# Mutating an antibody Fv against a Streptosporangiaceae transposase

Target, a Streptosporangiaceae transposase or one domain of it: MVTWHGPDGIQIDAITLDQRAVLKITQQINGRTYTLGYCRHPREVAVYVDLADLVEVIPFPQGHRLASRPS

Starting antibody Fv: VH: EVQLVQSGPELKKPGASVKVSCKASGYSSTLGAINWVRQAPGQGLEWMGWIRSYDSETTYADDFKGRFVFSLDTSVSTAYLQISSLKAEDTAVYYCERLRVLPNWGQGTLVTVSS VL: DIQVTQSPSSLSASVGDRVTITCITSTDVFYSFNWYQQKPGKVPKLLISGASNLQPGVPSRFSGSGSGTDFTLTISSLQPEDVATYYCLQSDAYPYTFGQGTKVEIK

The site has a helical part around Ala46, Val47 and Tyr48, followed by a loop bearing Asp50, and a strand surface that includes Leu17, Arg20, Ile29 and Tyr34 through Tyr38. At the start, VH covers the helical part and reaches Asp8 and the strands with CDR-H3. VL sets CDR-L1 against Leu17, Asp18, Arg20 and Tyr38, and CDR-L2 against Tyr34 and Thr35.

Antibody residues are marked VH or VL and numbered sequentially along each chain; unmarked residues belong to the target. Every structure and binding effect described here is predicted by computation, not measured. Each mutant is built on and compared with the reference, the best design so far.

## VL Leu54Lys and VL Tyr96Phe

What happens when VL Leu54 gains a charge and VL Tyr96 loses its hydroxyl?

Result: Predicted binding is essentially unchanged. VL position 54 only grazes Tyr34 with either side chain. VL Phe96 rests against Val47 more fully than the tyrosine does, but the pair is not kept.

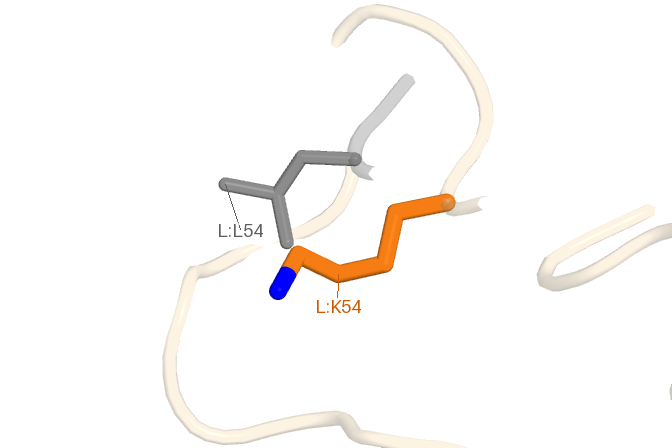
VL Leu54Lys, with the old side chain gray and the new one orange; target residues, blue in these close-ups, are too distant to appear here. The close-ups each come from a single predicted structure, whose polar contacts are dashed; some don't hold up in repeat predictions, and the text doesn't count them.

## VL Asp92Phe

How does an aromatic ring compare with an acid in CDR-L3?

Result: The complex is predicted to be about as stable as before. VL Asp92 lies just within reach of Arg40, whereas the ring packs against it, and VH Val101 picks up Leu36. The added packing earns nothing evident, so the aspartate stays.

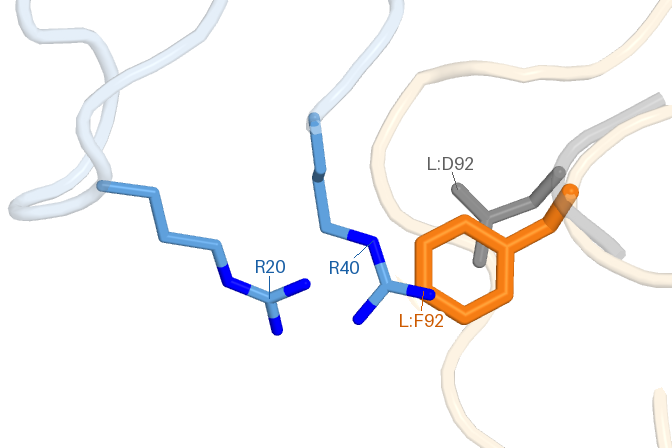
VL Asp92Phe, shown with target Arg20 and Arg40.

## VL Tyr96Asp

What does a short acidic side chain do at VL position 96?

Result: Predicted binding holds level, and the reference stands. The faint contact with Val47 disappears. Elsewhere, VL Phe30 gains packing on Arg40, while VH Arg100 loses its salt bridge to Asp8. These shifts may offset each other, or each may matter little.

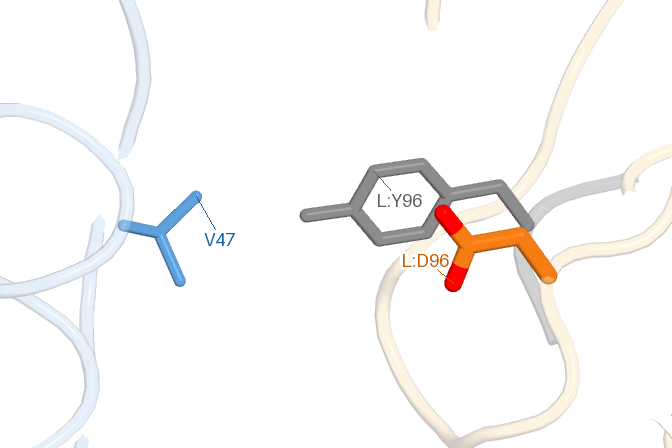
VL Tyr96Asp, shown with target Val47.

## VH Tyr54Leu and VL Asp28Glu

What follows from replacing a CDR-H2 ring with leucine and lengthening a CDR-L1 acid?

Result: Predicted stability hardly moves, and neither mutation is kept. VH Leu54 lies against Asp50 instead of Ala46 and Leu51, and VL Glu28 preserves the salt bridge to Arg20. VH Val101 also reaches Leu36, and VL Ser32 hydrogen-bonds to the Tyr38 backbone.

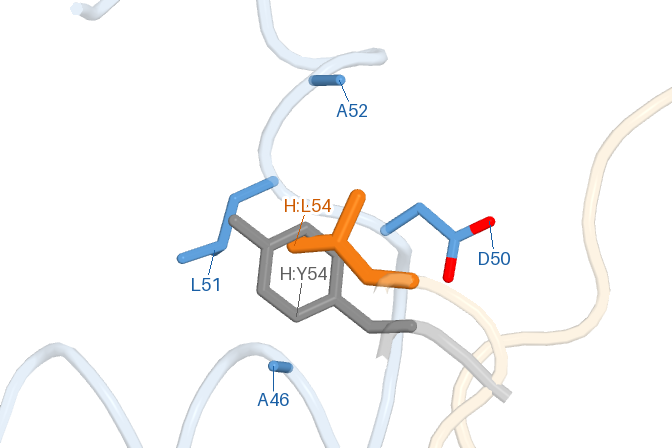
VH Tyr54Leu, shown with target Ala46, Asp50, Leu51 and Ala52.

## VL Pro56Leu

How does leucine compare with proline in CDR-L2?

Result: The mutant matches the reference in predicted binding. VL Pro56 packs on Tyr34, and leucine extends that contact to Ile29. Covering more of this hydrophobic patch seems to add little, and proline remains.

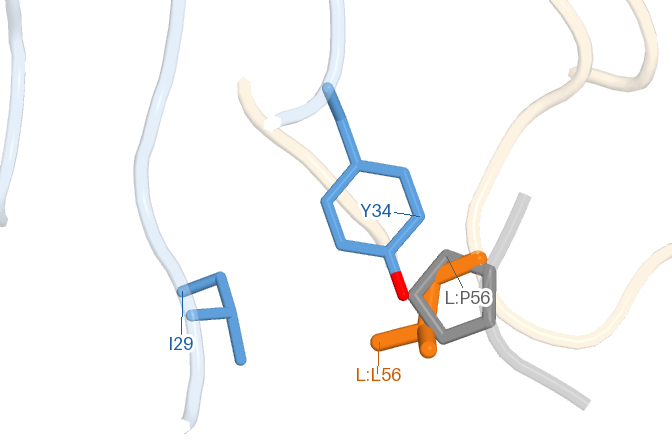
VL Pro56Leu, shown with target Ile29 and Tyr34.

## VL Asn53Tyr and VL Pro56Tyr

What is the effect of placing two tyrosines in CDR-L2?

Result: No clear change in binding is predicted. VL Tyr53 retains the asparagine's packing on Thr35 and adds hydrogen bonds to Lys24 and Tyr38, while VL Tyr56 takes over the contact with Tyr34. The contacts do not explain why the new bonds bring no gain, and the pair is set aside.

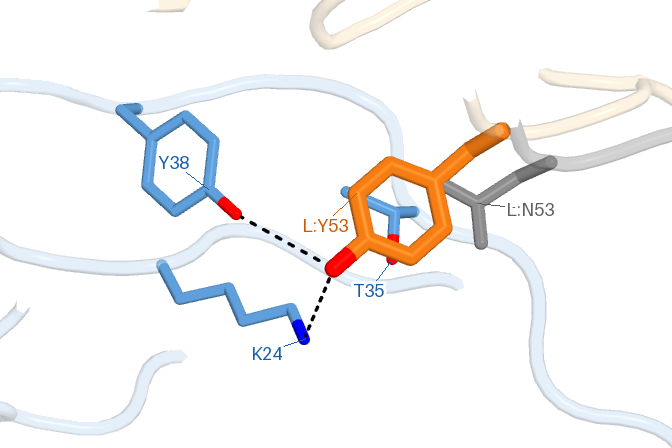
VL Asn53Tyr, shown with target Lys24, Thr35 and Tyr38.

## VL Asn53Asp

What happens when this amide becomes a carboxylate?

Result: Predicted binding is stronger, and the mutant becomes the reference. VL Asn53 only packs against Thr35; aspartate also hydrogen-bonds to its side chain and backbone. A short carboxylate can accept bonds from both a hydroxyl and a backbone NH, a close fit that probably accounts for the gain.

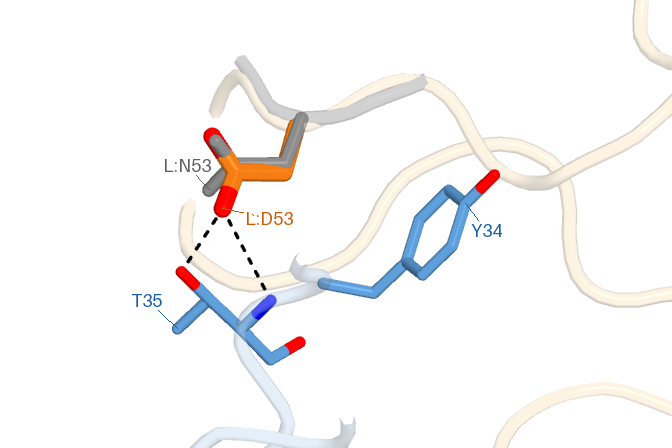
VL Asn53Asp, shown with target Tyr34 and Thr35.

## VH Leu102Ile and VL Phe33Leu

How do two swaps between hydrophobic residues affect the complex?

Result: Its predicted stability stays much the same, so both are left behind. Neither original residue touches the target consistently. VH Ile102 now meets Ile29, while VL Leu33 remains out of contact.

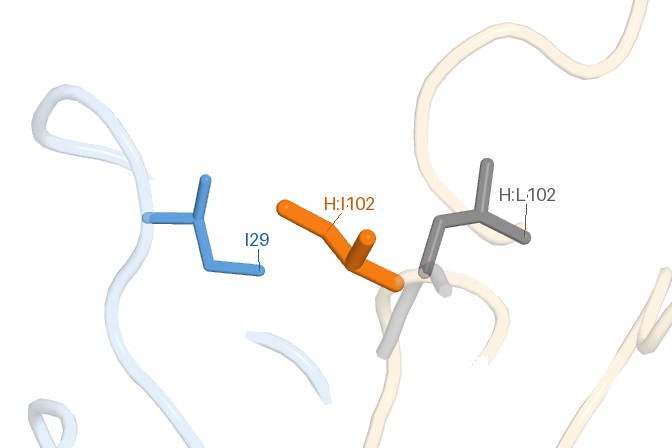
VH Leu102Ile, shown with target Ile29.

## VH Ser53Arg and VL Tyr31Asp

What comes of adding a positive charge to CDR-H2 and a negative one to CDR-L1?

Result: The pair is predicted to destabilize the complex severely and is dropped. VH Ser53 hydrogen-bonds to Asp50, but arginine scarcely reaches it despite the complementary charge. VL Tyr31 packs on Leu17, Asp18 and Tyr38 and hydrogen-bonds to Asp18; aspartate keeps only a trace of the Tyr38 contact. Neighboring VL Phe30 also loses Val22 and Tyr38.

Removing the ring and putting an acid near Asp18 could both be costly, but the loss cannot be assigned to either mutation alone.

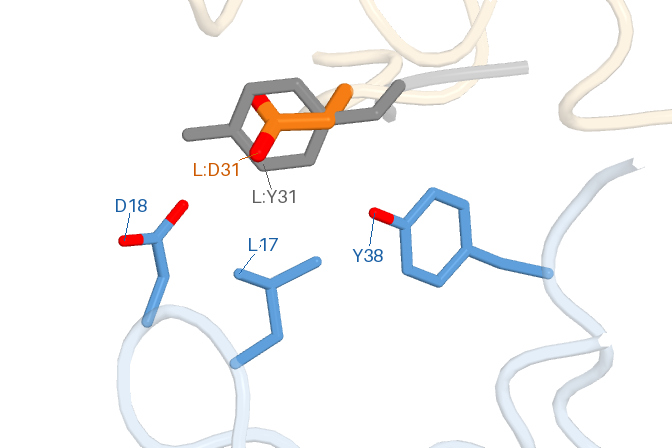
VL Tyr31Asp, shown with target Leu17, Asp18 and Tyr38.

## VL Ser32Asn

How does an amide compare with a hydroxyl in CDR-L1?

Result: This mutation is predicted to stabilize the complex and joins the reference. VL Ser32 only brushes Tyr38, whereas asparagine packs against it and hydrogen-bonds to its backbone. The longer, still neutral side chain appears well matched to this strand.

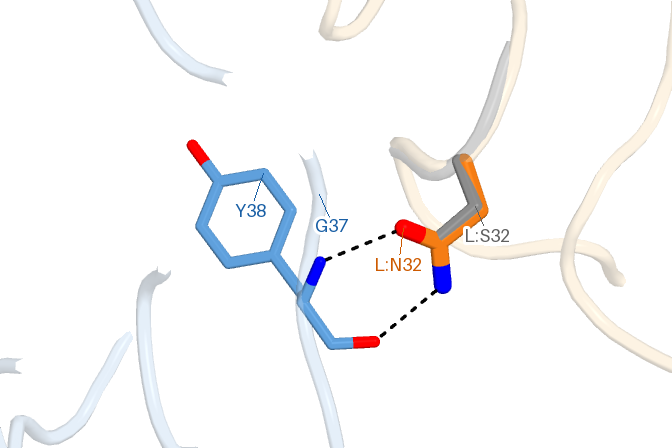
VL Ser32Asn, shown with target Gly37 and Tyr38.

## VH Leu31Asn and VH Leu102Glu

What happens when two VH leucines turn polar?

Result: Predicted binding is stronger, and both mutations are carried forward. VH Leu31 has no lasting target contact, but asparagine packs on Val49 and Asp50 and hydrogen-bonds to the Asp50 backbone and to target Asp53. The backbones of VH Gly32 and VH Tyr54 also gain bonds to Asp50. VH Glu102 gives up the leucine's slight touch on Ile29.

An amide, able to donate and accept hydrogen bonds, suits this acidic stretch. The new network is a plausible source of the gain, though neither mutation is tested alone.

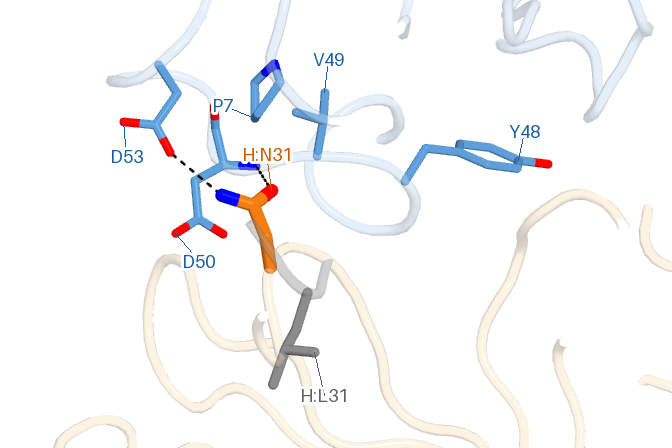
VH Leu31Asn, shown with target Pro7, Tyr48, Val49, Asp50 and Asp53.

## VL Asn32Phe

What does an aromatic ring do at VL position 32?

Result: The mutant has weaker predicted binding, so asparagine stays. Phenylalanine packs on Tyr38 and Arg40 but cannot make the side-chain hydrogen bond to the Tyr38 backbone. VL Phe30 trades Tyr38 for Asp18, and a bond to the Thr35 backbone is lost by VL Asp53 and gained by VL Gln55. The bulky ring seems to unsettle its neighbors as well.

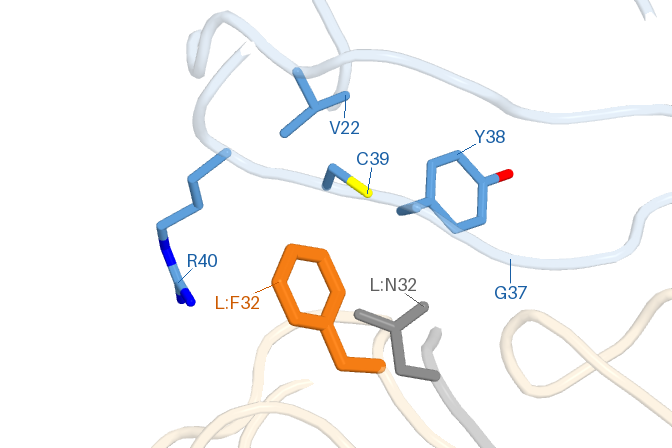
VL Asn32Phe, shown with target Val22, Gly37, Tyr38, Cys39 and Arg40.

## VH Leu99Gly

What is the effect of removing a CDR-H3 side chain?

Result: Binding is predicted to be about the same, and leucine is retained. VH Leu99 packs on Val47 and Tyr48, while glycine only skims Leu36 and Tyr48. The contacts do not explain why losing that packing costs so little.

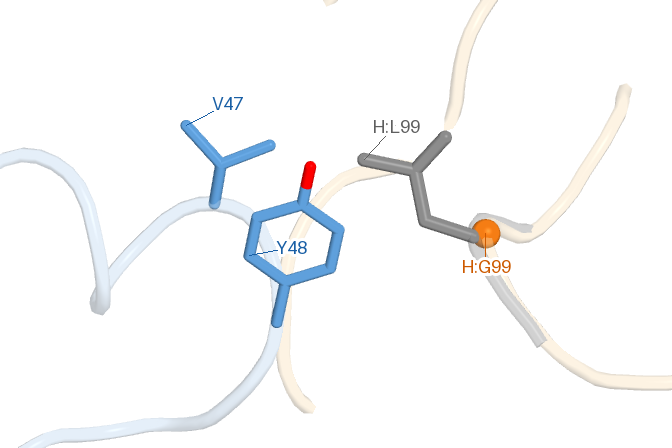
VH Leu99Gly, shown with target Val47 and Tyr48.

## VH Tyr54Gln

How does a flexible amide compare with the CDR-H2 tyrosine?

Result: The mutation is predicted to be neutral for stability and is not adopted. Glutamine keeps packing on Asp50 and hydrogen-bonds to the Ala46 backbone, but loses the tyrosine's other contacts, including Leu51. VH Asn31 and VH Gly32 each lose a bond to Asp50, and VH Arg52 loses its bond to the Arg43 backbone, while VH Arg100 gains packing on Gln27. The region appears to tolerate some rearrangement.

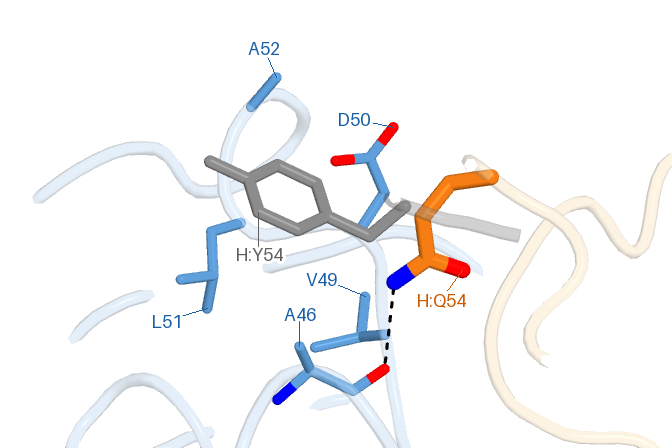
VH Tyr54Gln, shown with target Ala46, Val49, Asp50, Leu51 and Ala52.

## VL Asn32Asp

What happens when VL position 32 keeps its shape but takes a charge?

Result: The change is predicted to destabilize the complex, and the reference stands. Aspartate packs on Tyr38 and bonds to its backbone as asparagine does, so the contacts offer no explanation. Partly burying a charge, or losing the amide's ability to donate a hydrogen bond, may be the cost.

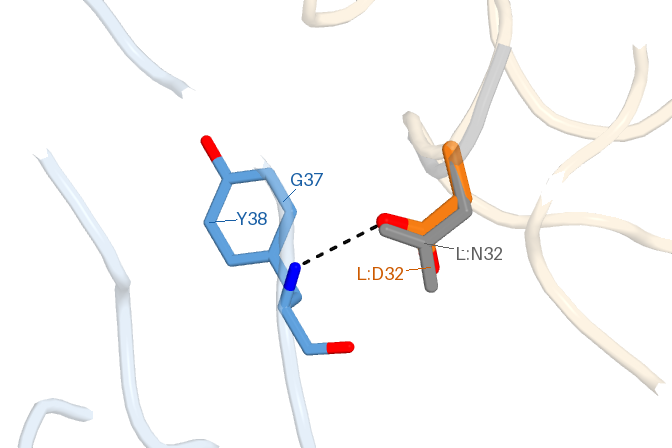
VL Asn32Asp, shown with target Gly37 and Tyr38.

## VL Leu54Gly

What follows from removing the side chain at VL position 54?

Result: Predicted binding shows no real shift, and leucine remains. Both residues are only marginally in contact with Tyr34. Together with the earlier lysine mutant, this suggests that the target asks little of the position.

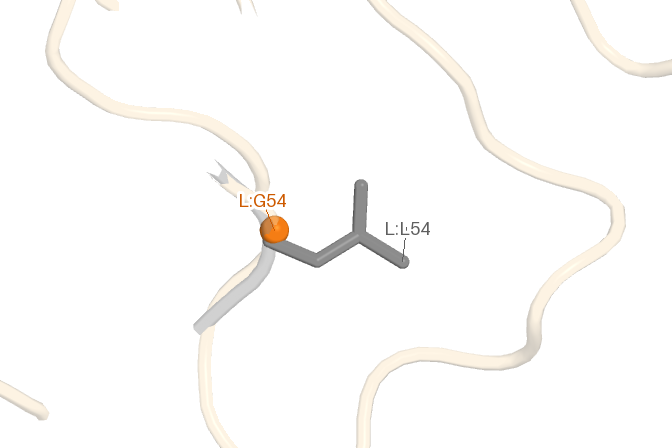
VL Leu54Gly, with no target residue near enough to be drawn.

## VH Tyr54Gln and VL Gln55Thr

How does the CDR-H2 glutamine behave alongside a shorter CDR-L2 residue?

Result: The pair leaves predicted stability about level and is not kept. VH Gln54 retains only the packing on Asp50. VL Gln55 lightly touches Tyr34 and Thr35, and threonine only Tyr34. Again VH Arg52 loses its bond to the Arg43 backbone and VH Arg100 meets Gln27.

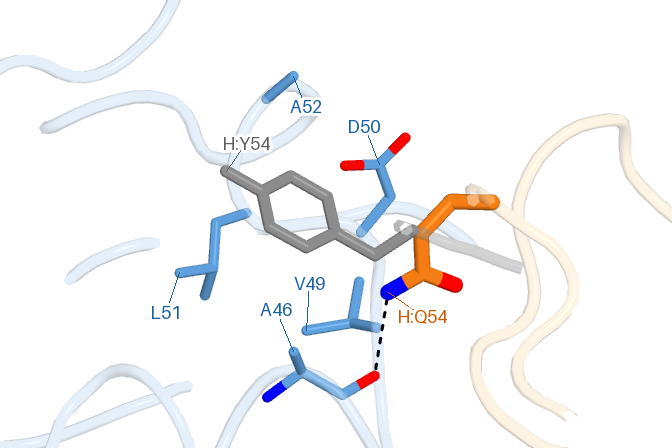
VH Tyr54Gln, shown with target Ala46, Val49, Asp50, Leu51 and Ala52.

## VL Gln55Thr

What does the threonine do by itself?

Result: Predicted binding is neither clearly stronger nor weaker, so the reference is unchanged. The slight Thr35 contact goes, the one with Tyr34 persists, and VH Arg100 packs on Gln27. This position seems peripheral.

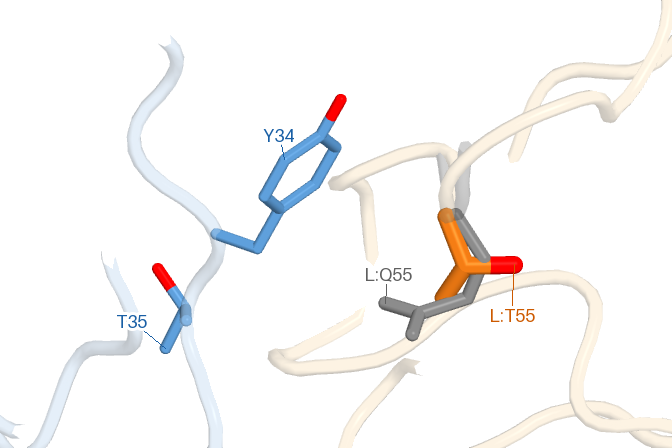
VL Gln55Thr, shown with target Tyr34 and Thr35.

## The final design

The best design carries VH Leu31Asn, VH Leu102Glu, VL Ser32Asn and VL Asn53Asp. Its predicted binding is far stronger than that of the starting Fv, and its interface is modelled with confidence.

Final sequence: VH: EVQLVQSGPELKKPGASVKVSCKASGYSSTNGAINWVRQAPGQGLEWMGWIRSYDSETTYADDFKGRFVFSLDTSVSTAYLQISSLKAEDTAVYYCERLRVEPNWGQGTLVTVSS VL: DIQVTQSPSSLSASVGDRVTITCITSTDVFYNFNWYQQKPGKVPKLLISGASDLQPGVPSRFSGSGSGTDFTLTISSLQPEDVATYYCLQSDAYPYTFGQGTKVEIK

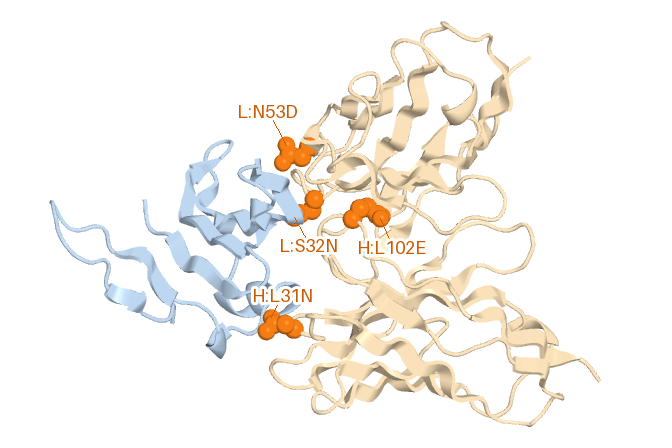
The final complex, with the target pale blue, the antibody pale orange and the side chains that differ from the start as orange spheres.

## What this target wants from a binder

The predictions favor short polar side chains that hydrogen-bond to the target's backbone: aspartate at VL 53 for Thr35, neutral asparagine at VL 32 for Tyr38, and asparagine at VH 31 for Asp50 and Asp53, the last tested only with VH Glu102.

These add to a modelled interface in which aromatic VL Phe30 and VL Tyr31 cover Leu17 and Tyr38, and small VH Ser53 bonds to Asp50. VH Ala33 and VH Trp50 pack on Val47, and VH Val101 on Gln27, Ile29 and Tyr34. Salt bridges link VH Arg98 and VH Arg100 to Asp8, VL Asp28 to Arg20, and VL Asp92 to Arg40. Most of these are not mutated alone, so their individual importance is uncertain.

The predictions argue against phenylalanine or aspartate at VL 32, and strongly against combining VH Arg53 with VL Asp31. They are largely indifferent to the substitutions tried at VH 54 and 99 and at VL 54, 55, 56, 92 and 96, and show no clear reward for extra hydrophobic packing alone.